# Editing a nanobody against an Asgard ester cyclase

The target was an ester cyclase from the Asgard group of archaea, possibly a single domain of the full protein.

Target sequence: MTNKKYQDLVREMYIAFNNRDWDGWTKYFDDKTIDYVPSLKEPLIGRKIIRENNKEFVKAIPNVKSEMTNIFGQDNWVCAQGIVTVTYVATKKSFRVPVCMIVKFEGDTVREIHEYFDQLSFQT

Starting nanobody: QVQLVESGGGLVQAEGSLRLSCLVSGDVKNSIFMGWYRQAPGKQREFVARILNYGVIDYADSVRGRFTISKDNSKKTLYLQMGSLQPEDTAVYYCRLYGDDDYWGQGTQVTVSS

Predicted starting complex, target first:
């Protein structure tokens, strides 16, 4: 599978996130997929918990939107840069949070996700 | 084998403060959502506060501005700082850890007298 194809799969993930399509977000995950999140001491392991994590996040911040601003890659690695926009309903405060997601593929499967962002940006 | 042990409950006068602690032991892996719930006599257990993995904190409207949830990963401890306590806050307070699995502590009694 070419790196351009891997980049297309990551574009599908961004579209699924904004559509709240968690089956689409995790379409290429399996029970061994690892999600490294800066706010967590231990990574999330497996499609099930990664899907639930996104569901819980959107419950807390229902107006969240993710916009990809750049994508590139090499071999089985893809880097997606973007902006996560958060608007809290109760306070009407809005934040634009720069994020980076690095995805490692094995065949057609997402093996690793590495998330990079300043976790203080999501505090109200 | 995961265990959650709450402490810090007790009797306090209205407008007083208490700090609850929840010590987490065992291998929790994907059970990463941590929170506090409470149950008053004759009522259903209700949500109080939780910490999500991106640093997002969620409070019930009835406690927002009065209670503060926090955690210390090095001590594997979840905290609930309760201020401006009212008699309506009287309940058994439970620590919850969930995700792949769902764990509850045994609860700690908080009683707020007028």
């Amino acid at each position: 599978m070419t790196n351009k194809k891997y980049q297309d799969l990551v574009r599908e993930m961004y579209i699924a996130f904004n559509n709240r399509d968690w089956d689409g977000w995790t379409k290429y995950f399996d029970d061994k997929t690892i999600d490294y999140v800066p706010s967590l001491k231990e990574p999330l392991i497996g499609r099930k918990i990664i899907r639930e994590n996104n569901k819980e996040f959107v419950k807390a911040i229902p107006n969240v939107k993710s916009e990809m601003t750049n994508i590139f890659g090499q071999d089985n690695w893809v880097c997606a840069q973007g902006i996560v926009t958060v608007t809290y309903v109760a306070t009407k405060k809005s934040f634009r949070v720069p994020v980076c997601m690095i995805v490692k593929f094995e065949g057609d499967t997402v093996r690793e996700i590495h998330e990079y962002f300043d976790q203080l940006s999501f505090q109200t | 084998q995961v265990q959650l042990v709450e402490s810090g409950g007790g009797l306090v006068q209205a407008e007083g403060s208490l700090r609850l602690s929840c010590l987490v032991s065992g291998d929790v892996k994907n059970s990463i959502f941590m929170g506090w719930y409470r149950q008053a006599p004759g009522k259903q257990r209700e949500f109080v506060a939780r910490i999500l993995n991106y640093g997002v904190i969620d409070y019930a409207d009835s406690v927002r501005g009065r209670f503060t949830i926090s955690k210390d990963n090095s001590k594997k401890t979840l905290y609930l700082q309760m201020g401006s306590l009212q008699p309506e806050d009287t309940a058994v307070y439970y620590c919850r850890l969930y995700g792949d699995d769902d764990y509850w502590g045994q609860g700690t009694q908080v009683t707020v007298s007028s």

Numbering runs sequentially along each chain, without an antibody numbering scheme. The target's site combined a helical stretch (Ile49, Glu52, Asn53, Glu56, Phe57, Ala60), loop residues (Val37, Leu40, Leu44, Ile45, Phe117) and the strand residue Glu115. The nanobody met it mainly through its CDR1 and CDR2 loops.

All structures were generated by a model, and every effect on binding was predicted from them rather than measured. Each trial edited the best design so far, the incumbent, and was compared with it.

## Trial 1: F33L, N53H, G99R

The binder's Phe33 (CDR1) packed on target Asn53 and Glu56. Its own Asn53 (CDR2) touched target Leu40 and hydrogen-bonded to target Asn53, while its Gly99 (CDR3) grazed target Ile49. The variant ranked worse and was dropped. The model could not place it confidently, leaving the cause unresolved.

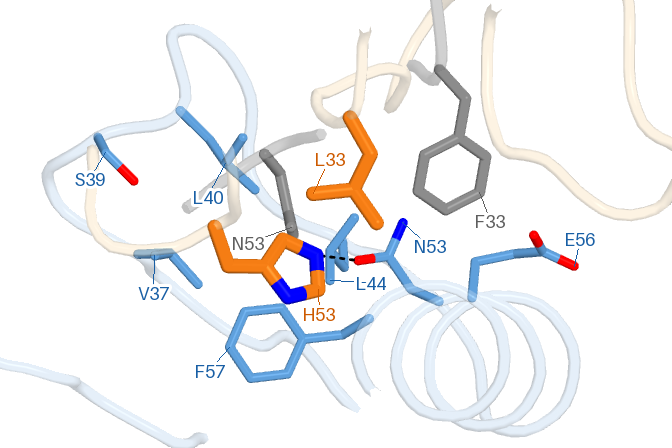
N53H and F33L near target Leu40, Asn53 and Glu56, with old side chains gray, new ones orange and target residues blue. Each close-up shows one of several predicted models, with close polar atoms joined by dashes; the discussion ignores those that don't recur across predictions.

## Trial 2: L52W, G55A, D100V

In CDR2, Leu52 lay against target Glu56, and Gly55 brushed target Ser39 and Gln123. CDR3's Asp100 skimmed target Lys48 and Ile49. The result was a predicted loss, so the starting design stayed. No reliable pose emerged; the added CDR2 bulk may have crowded the interface.

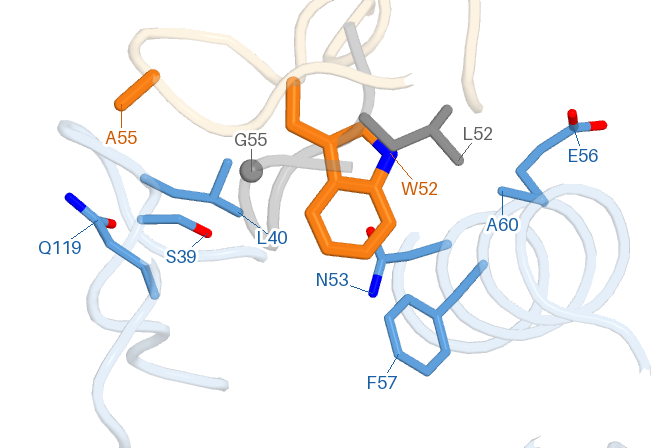
L52W and G55A beside target Ser39, Glu56 and Phe57.

## Trial 3: N30V

CDR1's Asn30 hydrogen-bonded to the backbone of target Ile45 and packed on Ile45 and Ile49. The valine variant was predicted to bind better and became the incumbent.

Val30 kept only the Ile49 contact, but binder Ile32 moved from target Leu44 onto Ile49, Glu52 and Asn53. That repacking may have outweighed the lost contacts, which included binder Phe33's with target Asn53 and binder Tyr54's backbone bond to target Ser39.

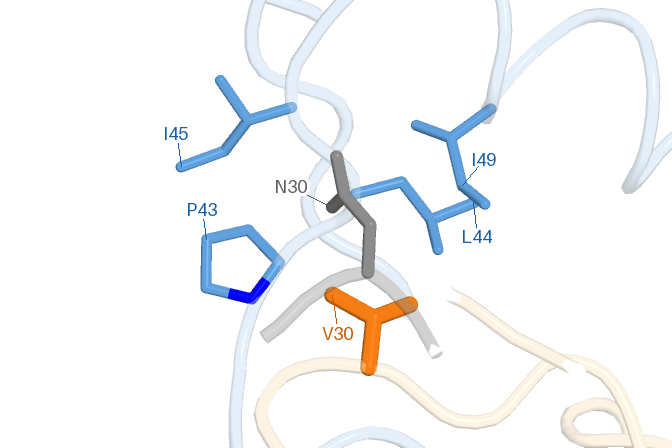
N30V near target Leu44, Ile45 and Ile49.

## Trial 4: R50F, D58G, Y98T

In CDR2, Arg50 formed a salt bridge with target Glu56, and Asp58 rested on target Ala60. CDR3's Tyr98 hydrogen-bonded to target Glu52. This combination ranked far lower and was discarded. Its pose was uncertain. Losing the salt bridge was a plausible cause, though not an isolated one.

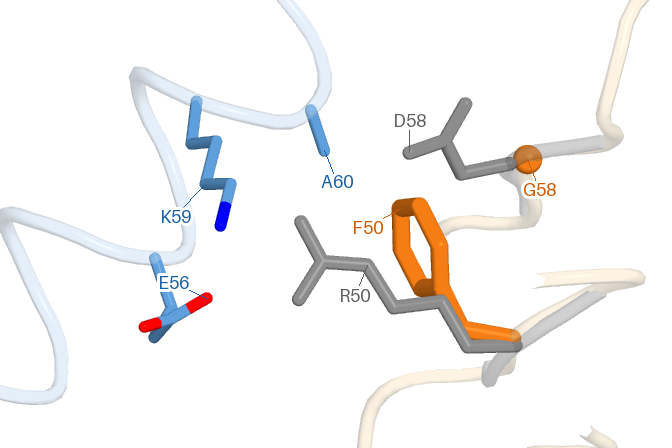
R50F and D58G, overlaid on the earlier design's pose, near target Glu56, Lys59 and Ala60.

## Trial 5: S31Q, G99S

Ser31 in CDR1 and Gly99 in CDR3 made only glancing contact with target Leu40 and Ile49, respectively. The ranking was essentially unchanged, and the incumbent stayed. The new residues made the same faint contacts, suggesting that both positions lay at a tolerant edge.

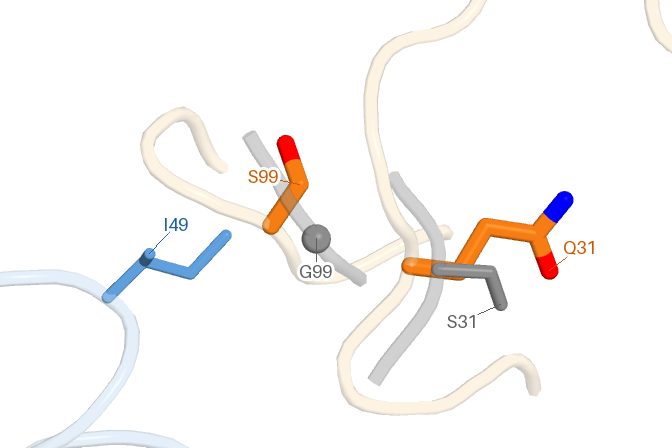
G99S and S31Q, shown with target Ile49.

## Trial 6: L52G, Y98D

Binder Leu52 now packed on target Glu56, Phe57 and Ala60, while binder Tyr98 bonded to target Glu52. A large predicted loss ruled out the pair, and no convincing complex was modelled. Glycine may have left a cavity, and aspartate may have been repelled by Glu52.

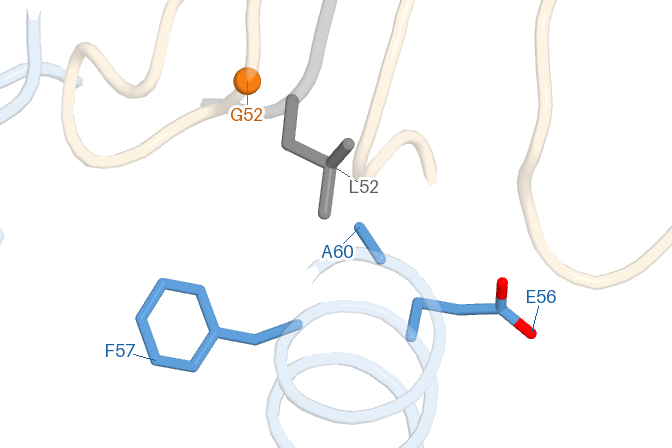
L52G facing target Glu56, Phe57 and Ala60.

## Trial 7: N53E, D58Q

The binder's Asn53 packed on target Leu40, bonded to target Asn53 and reached target Ser39 through a backbone hydrogen bond. Its Asp58 touched target Ala60. By the model, the variant was far less likely to bind, and it was set aside. With no dependable pose, one could only suspect the cost of burying a charge beside Leu40.

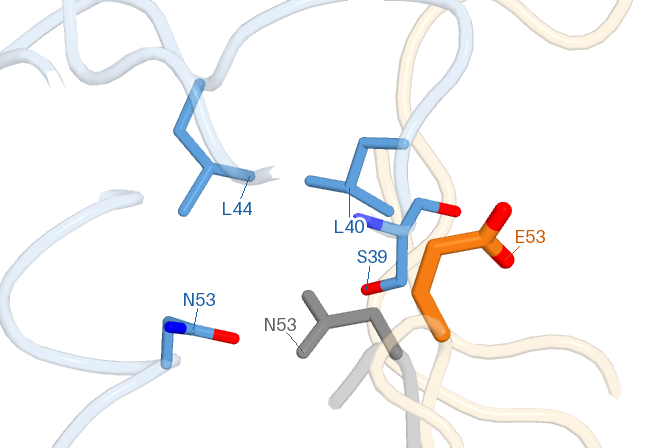
N53E, overlaid on the earlier design's pose, near target Ser39, Leu40 and Asn53.

## Trial 8: V30N, S31Q, Y98S

Binder Val30 packed on target Ile49, binder Ser31 grazed target Leu40, and binder Tyr98 bonded to target Glu52. The variant ranked far better and took over as incumbent.

The restored Asn30 regained its bond to the Ile45 backbone, Gln31 brushed target Leu44, and Ser98 made no lasting contact. Binder Tyr54 recovered the backbone bond to target Ser39 as binder Asn53 lost its own, and it also packed on target Glu115.

Valine had earlier outranked asparagine, and S31Q had appeared in a neutral pair, so perhaps removing the bulky Tyr98 let the loops settle. No variant isolated that edit, but the Glu52 bond was evidently dispensable here.

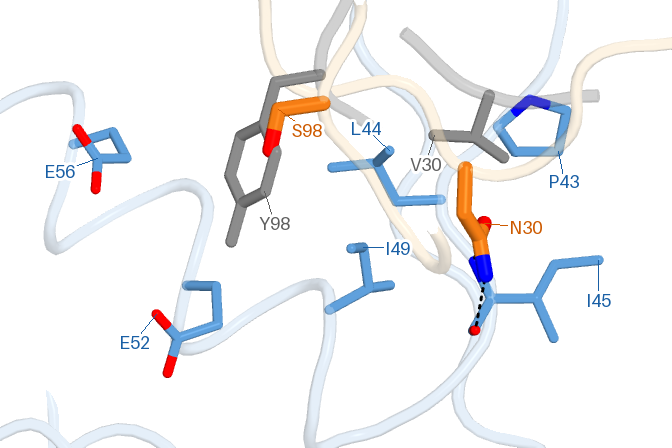
V30N and Y98S with target Ile45, Ile49 and Glu52.

## Trial 9: I32M, R50D, I57L

CDR1's Ile32 packed on target Ile49, Glu52, Asn53 and Glu56. Binder Arg50 paired with target Glu56, while CDR2's Ile57 had no stable contact. Predicted binding fell sharply, and the edits were rejected. The pose was unresolved, but putting an acid opposite Glu56 could have turned attraction into repulsion.

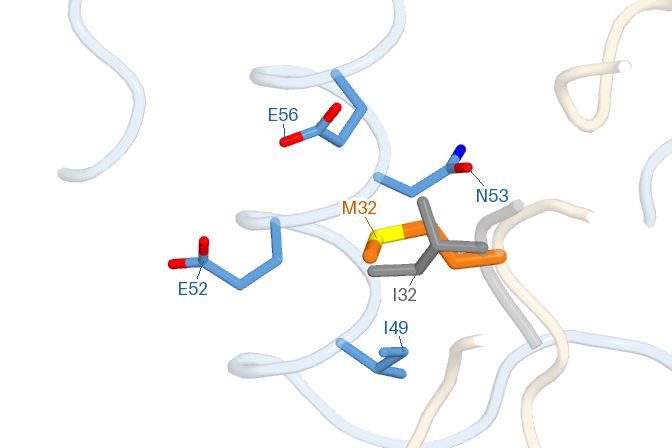
I32M beside target Ile49, Glu52, Asn53 and Glu56.

## Trial 10: L52V, Y54F, D100G

CDR2's Tyr54 packed on target Val37, Phe57, Glu115 and Phe117, with a hydrogen bond to Glu115 and a backbone bond to Ser39. Binder Leu52 touched target Glu56 and Ala60, and binder Asp100 skimmed target Ile49. The variant ranked far worse and was not kept. It had no trustworthy pose; shortening Leu52 and removing Tyr54's hydroxyl could each have contributed.

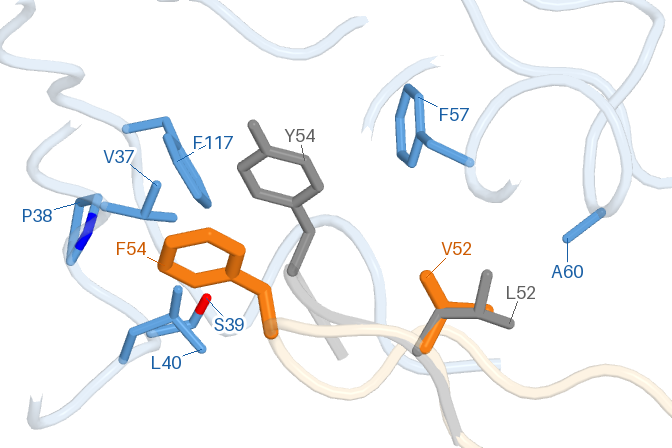
Y54F and L52V, overlaid on the earlier design's pose, near target Val37, Phe57, Ala60 and Phe117.

## Trial 11: Y54W

Here only binder Tyr54 changed, in its pocket of target Val37, Phe57, Glu115 and Phe117. Tryptophan ranked about level, so tyrosine stayed. Trp54 preserved the packing and both hydrogen bonds, probably because it too combines an aromatic ring with a hydrogen-bond donor.

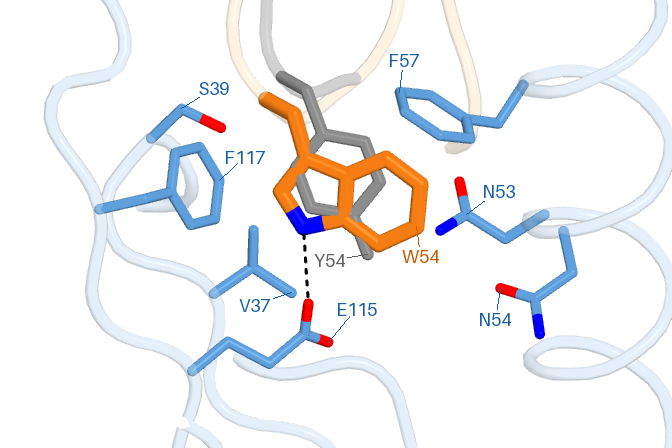
Y54W among target Val37, Phe57, Glu115 and Phe117.

## Trial 12: Y54F, V56Y

Binder Tyr54 bonded to target Glu115, while nearby Val56 in CDR2 packed on target Phe57, Ile61 and Phe122. The pair was predicted to bind far worse and was dropped.

Phe54 lost Glu115 and Val37 and took up Ile61 and Phe122. Tyr56 lay on target Ala60, Tyr88 and Phe122, and the binder's framework Arg64 left target Ala90. The missing donor, the added bulk, or both may have shifted the loop.

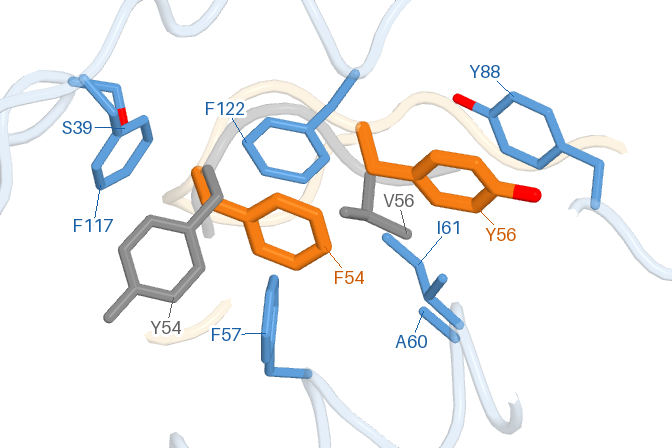
Y54F and V56Y near target Phe57, Ile61, Tyr88 and Phe122.

## Trial 13: D58E

Binder Asp58 rested on target Ala60. Lengthening it made no appreciable predicted difference, and the incumbent remained. Glu58 kept the same charge and contact, so the position apparently had room for either acid.

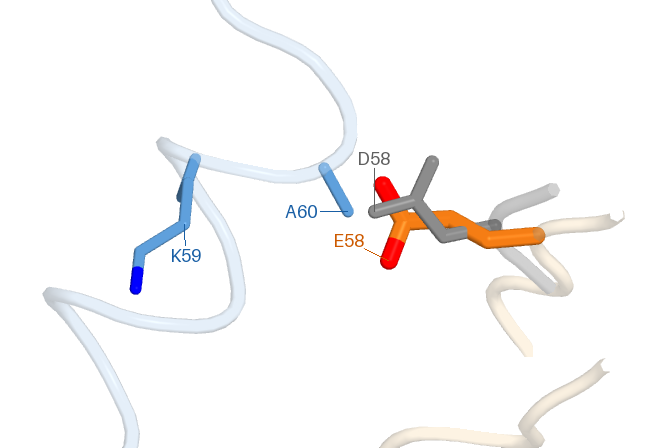
D58E beside target Lys59 and Ala60.

## Trial 14: R50Y

This edit replaced only binder Arg50, the salt-bridge partner of target Glu56. It brought a large predicted loss and was discarded. The model found no secure pose. Together with the phenylalanine and aspartate variants, this suggested that the position needed arginine's positive charge, and perhaps its reach.

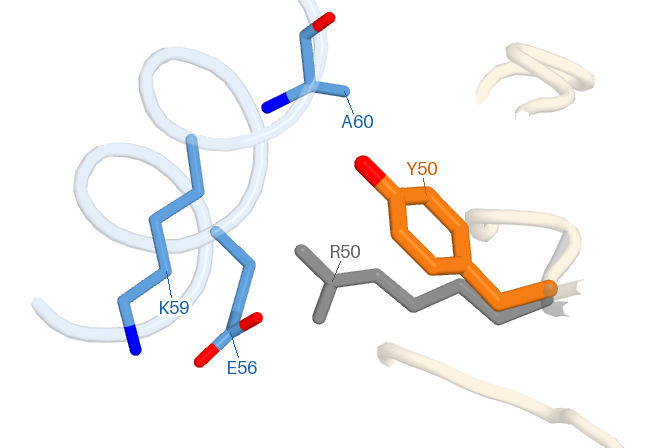
R50Y near target Glu56, Lys59 and Ala60.

## Trial 15: Y54D

Binder Tyr54 sat among target Val37, Phe57 and Phe117 and bonded to Glu115 and Ser39. With aspartate, the design ranked far lower, so tyrosine was retained. Asp54 touched only Phe57 and Phe117 and made neither bond. A short acid was probably ill suited to a greasy pocket that already held a glutamate.

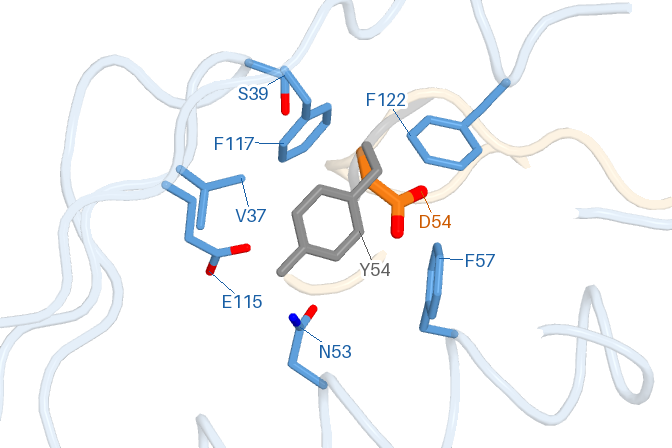
Y54D among target Val37, Phe57, Glu115 and Phe117.

## Trial 16: N30M

Binder Asn30 bonded to the backbone of target Ile45 and packed on Ile49. Methionine made binding less likely, by the model, and was not adopted.

Met30 packed on target Leu44, Ile45 and Ile49 but lacked the bond. So had valine, which helped in an earlier background. Methionine's length and flexibility may therefore have mattered, though the contacts alone did not explain the difference.

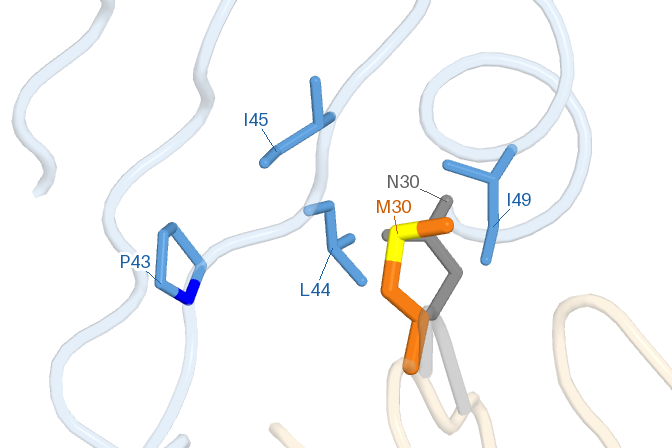
N30M against target Leu44, Ile45 and Ile49.

## Trial 17: N53Y, G99S

The binder's Asn53 touched target Leu40 and bonded to target Asn53, while its Gly99 grazed target Ile49. The pair gave a predicted gain and became the incumbent.

Tyr53 packed on target Val37, Leu40, Leu44 and Asn53 and hydrogen-bonded to the Glu42 backbone. Binder Ile32 traded target Glu56 for Leu44, and binder Tyr54 lost its bond to target Ser39. Ser99 remained peripheral, making the ring's fit against the hydrophobic loop the likelier explanation, although N53Y was never tested alone.

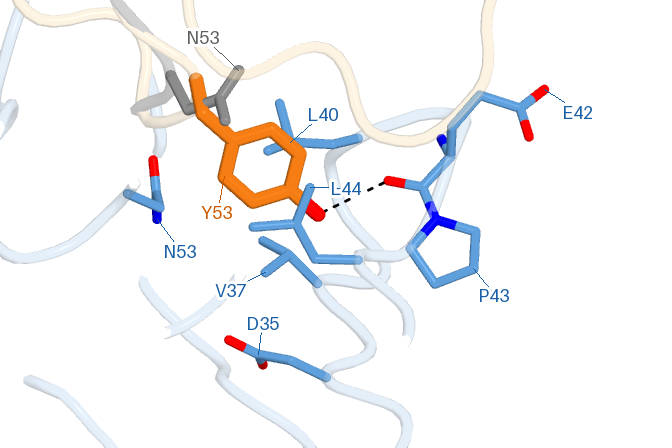
N53Y among target Val37, Leu40, Glu42, Leu44 and Asn53.

## Trial 18: Y53L, Y54F

Binder Tyr53 covered the target's Leu40 loop and bonded to its Glu42 backbone. Binder Tyr54 packed on target Phe57, Glu115 and Phe117 and bonded to Glu115. The variant ranked worse, so both tyrosines stayed.

Leu53 touched only Leu40. Phe54 packed on target Val37, Pro38, Phe57 and Phe117 and made a backbone bond to Ser39, but lost Glu115. These new contacts apparently could not offset two lost hydroxyls and the reduced packing at position 53.

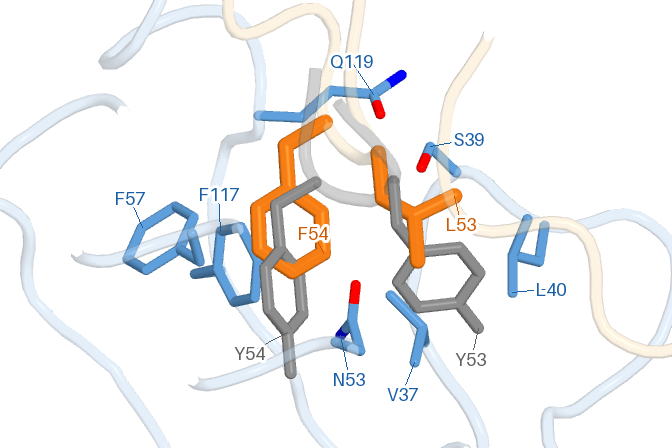
Y54F and Y53L near target Val37, Leu40, Phe57 and Phe117.

## The final design

The overall best came from trial 17 and carried S31Q, N53Y, Y98S and G99S. It ranked far better than the start, with a confidently modelled interface.

Final sequence: QVQLVESGGGLVQAEGSLRLSCLVSGDVKNQIFMGWYRQAPGKQREFVARILYYGVIDYADSVRGRFTISKDNSKKTLYLQMGSLQPEDTAVYYCRLSSDDDYWGQGTQVTVSS

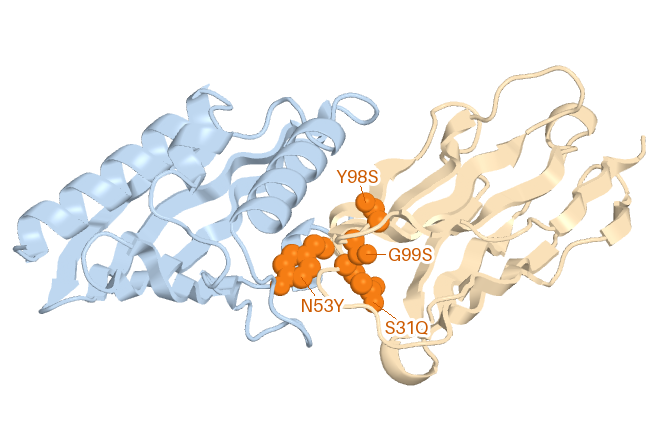
The final complex, with the target pale blue, the binder pale orange and side chains that differ from the start as orange spheres.

## What this target wants from a binder

The predictions favored an interface carried by CDR2. Binder position 50 called for arginine opposite target Glu56. Position 54 suited an aromatic hydrogen-bond donor, tyrosine or tryptophan, that could pack on target Phe57 and Phe117 while bonding to Glu115. At position 53, tyrosine was favored, covering target Val37, Leu40 and Leu44 and reaching the Glu42 backbone.

Around this core, the best design kept hydrophobic Ile32, Phe33, Leu52 and Val56 against the target's helical face, though these were only edited in combinations. Binder position 30 favored a compact residue, asparagine or valine depending on the background. Positions 31 and 99 appeared tolerant, position 58 accepted either acid, and serine sufficed at 98.

The predictions argued against replacing Arg50, putting an acid at 54 or placing methionine at 30. Less certainly, because other edits came along, they disfavored an acid at 53, removing the donor at 54, resizing Leu52 and enlarging Val56.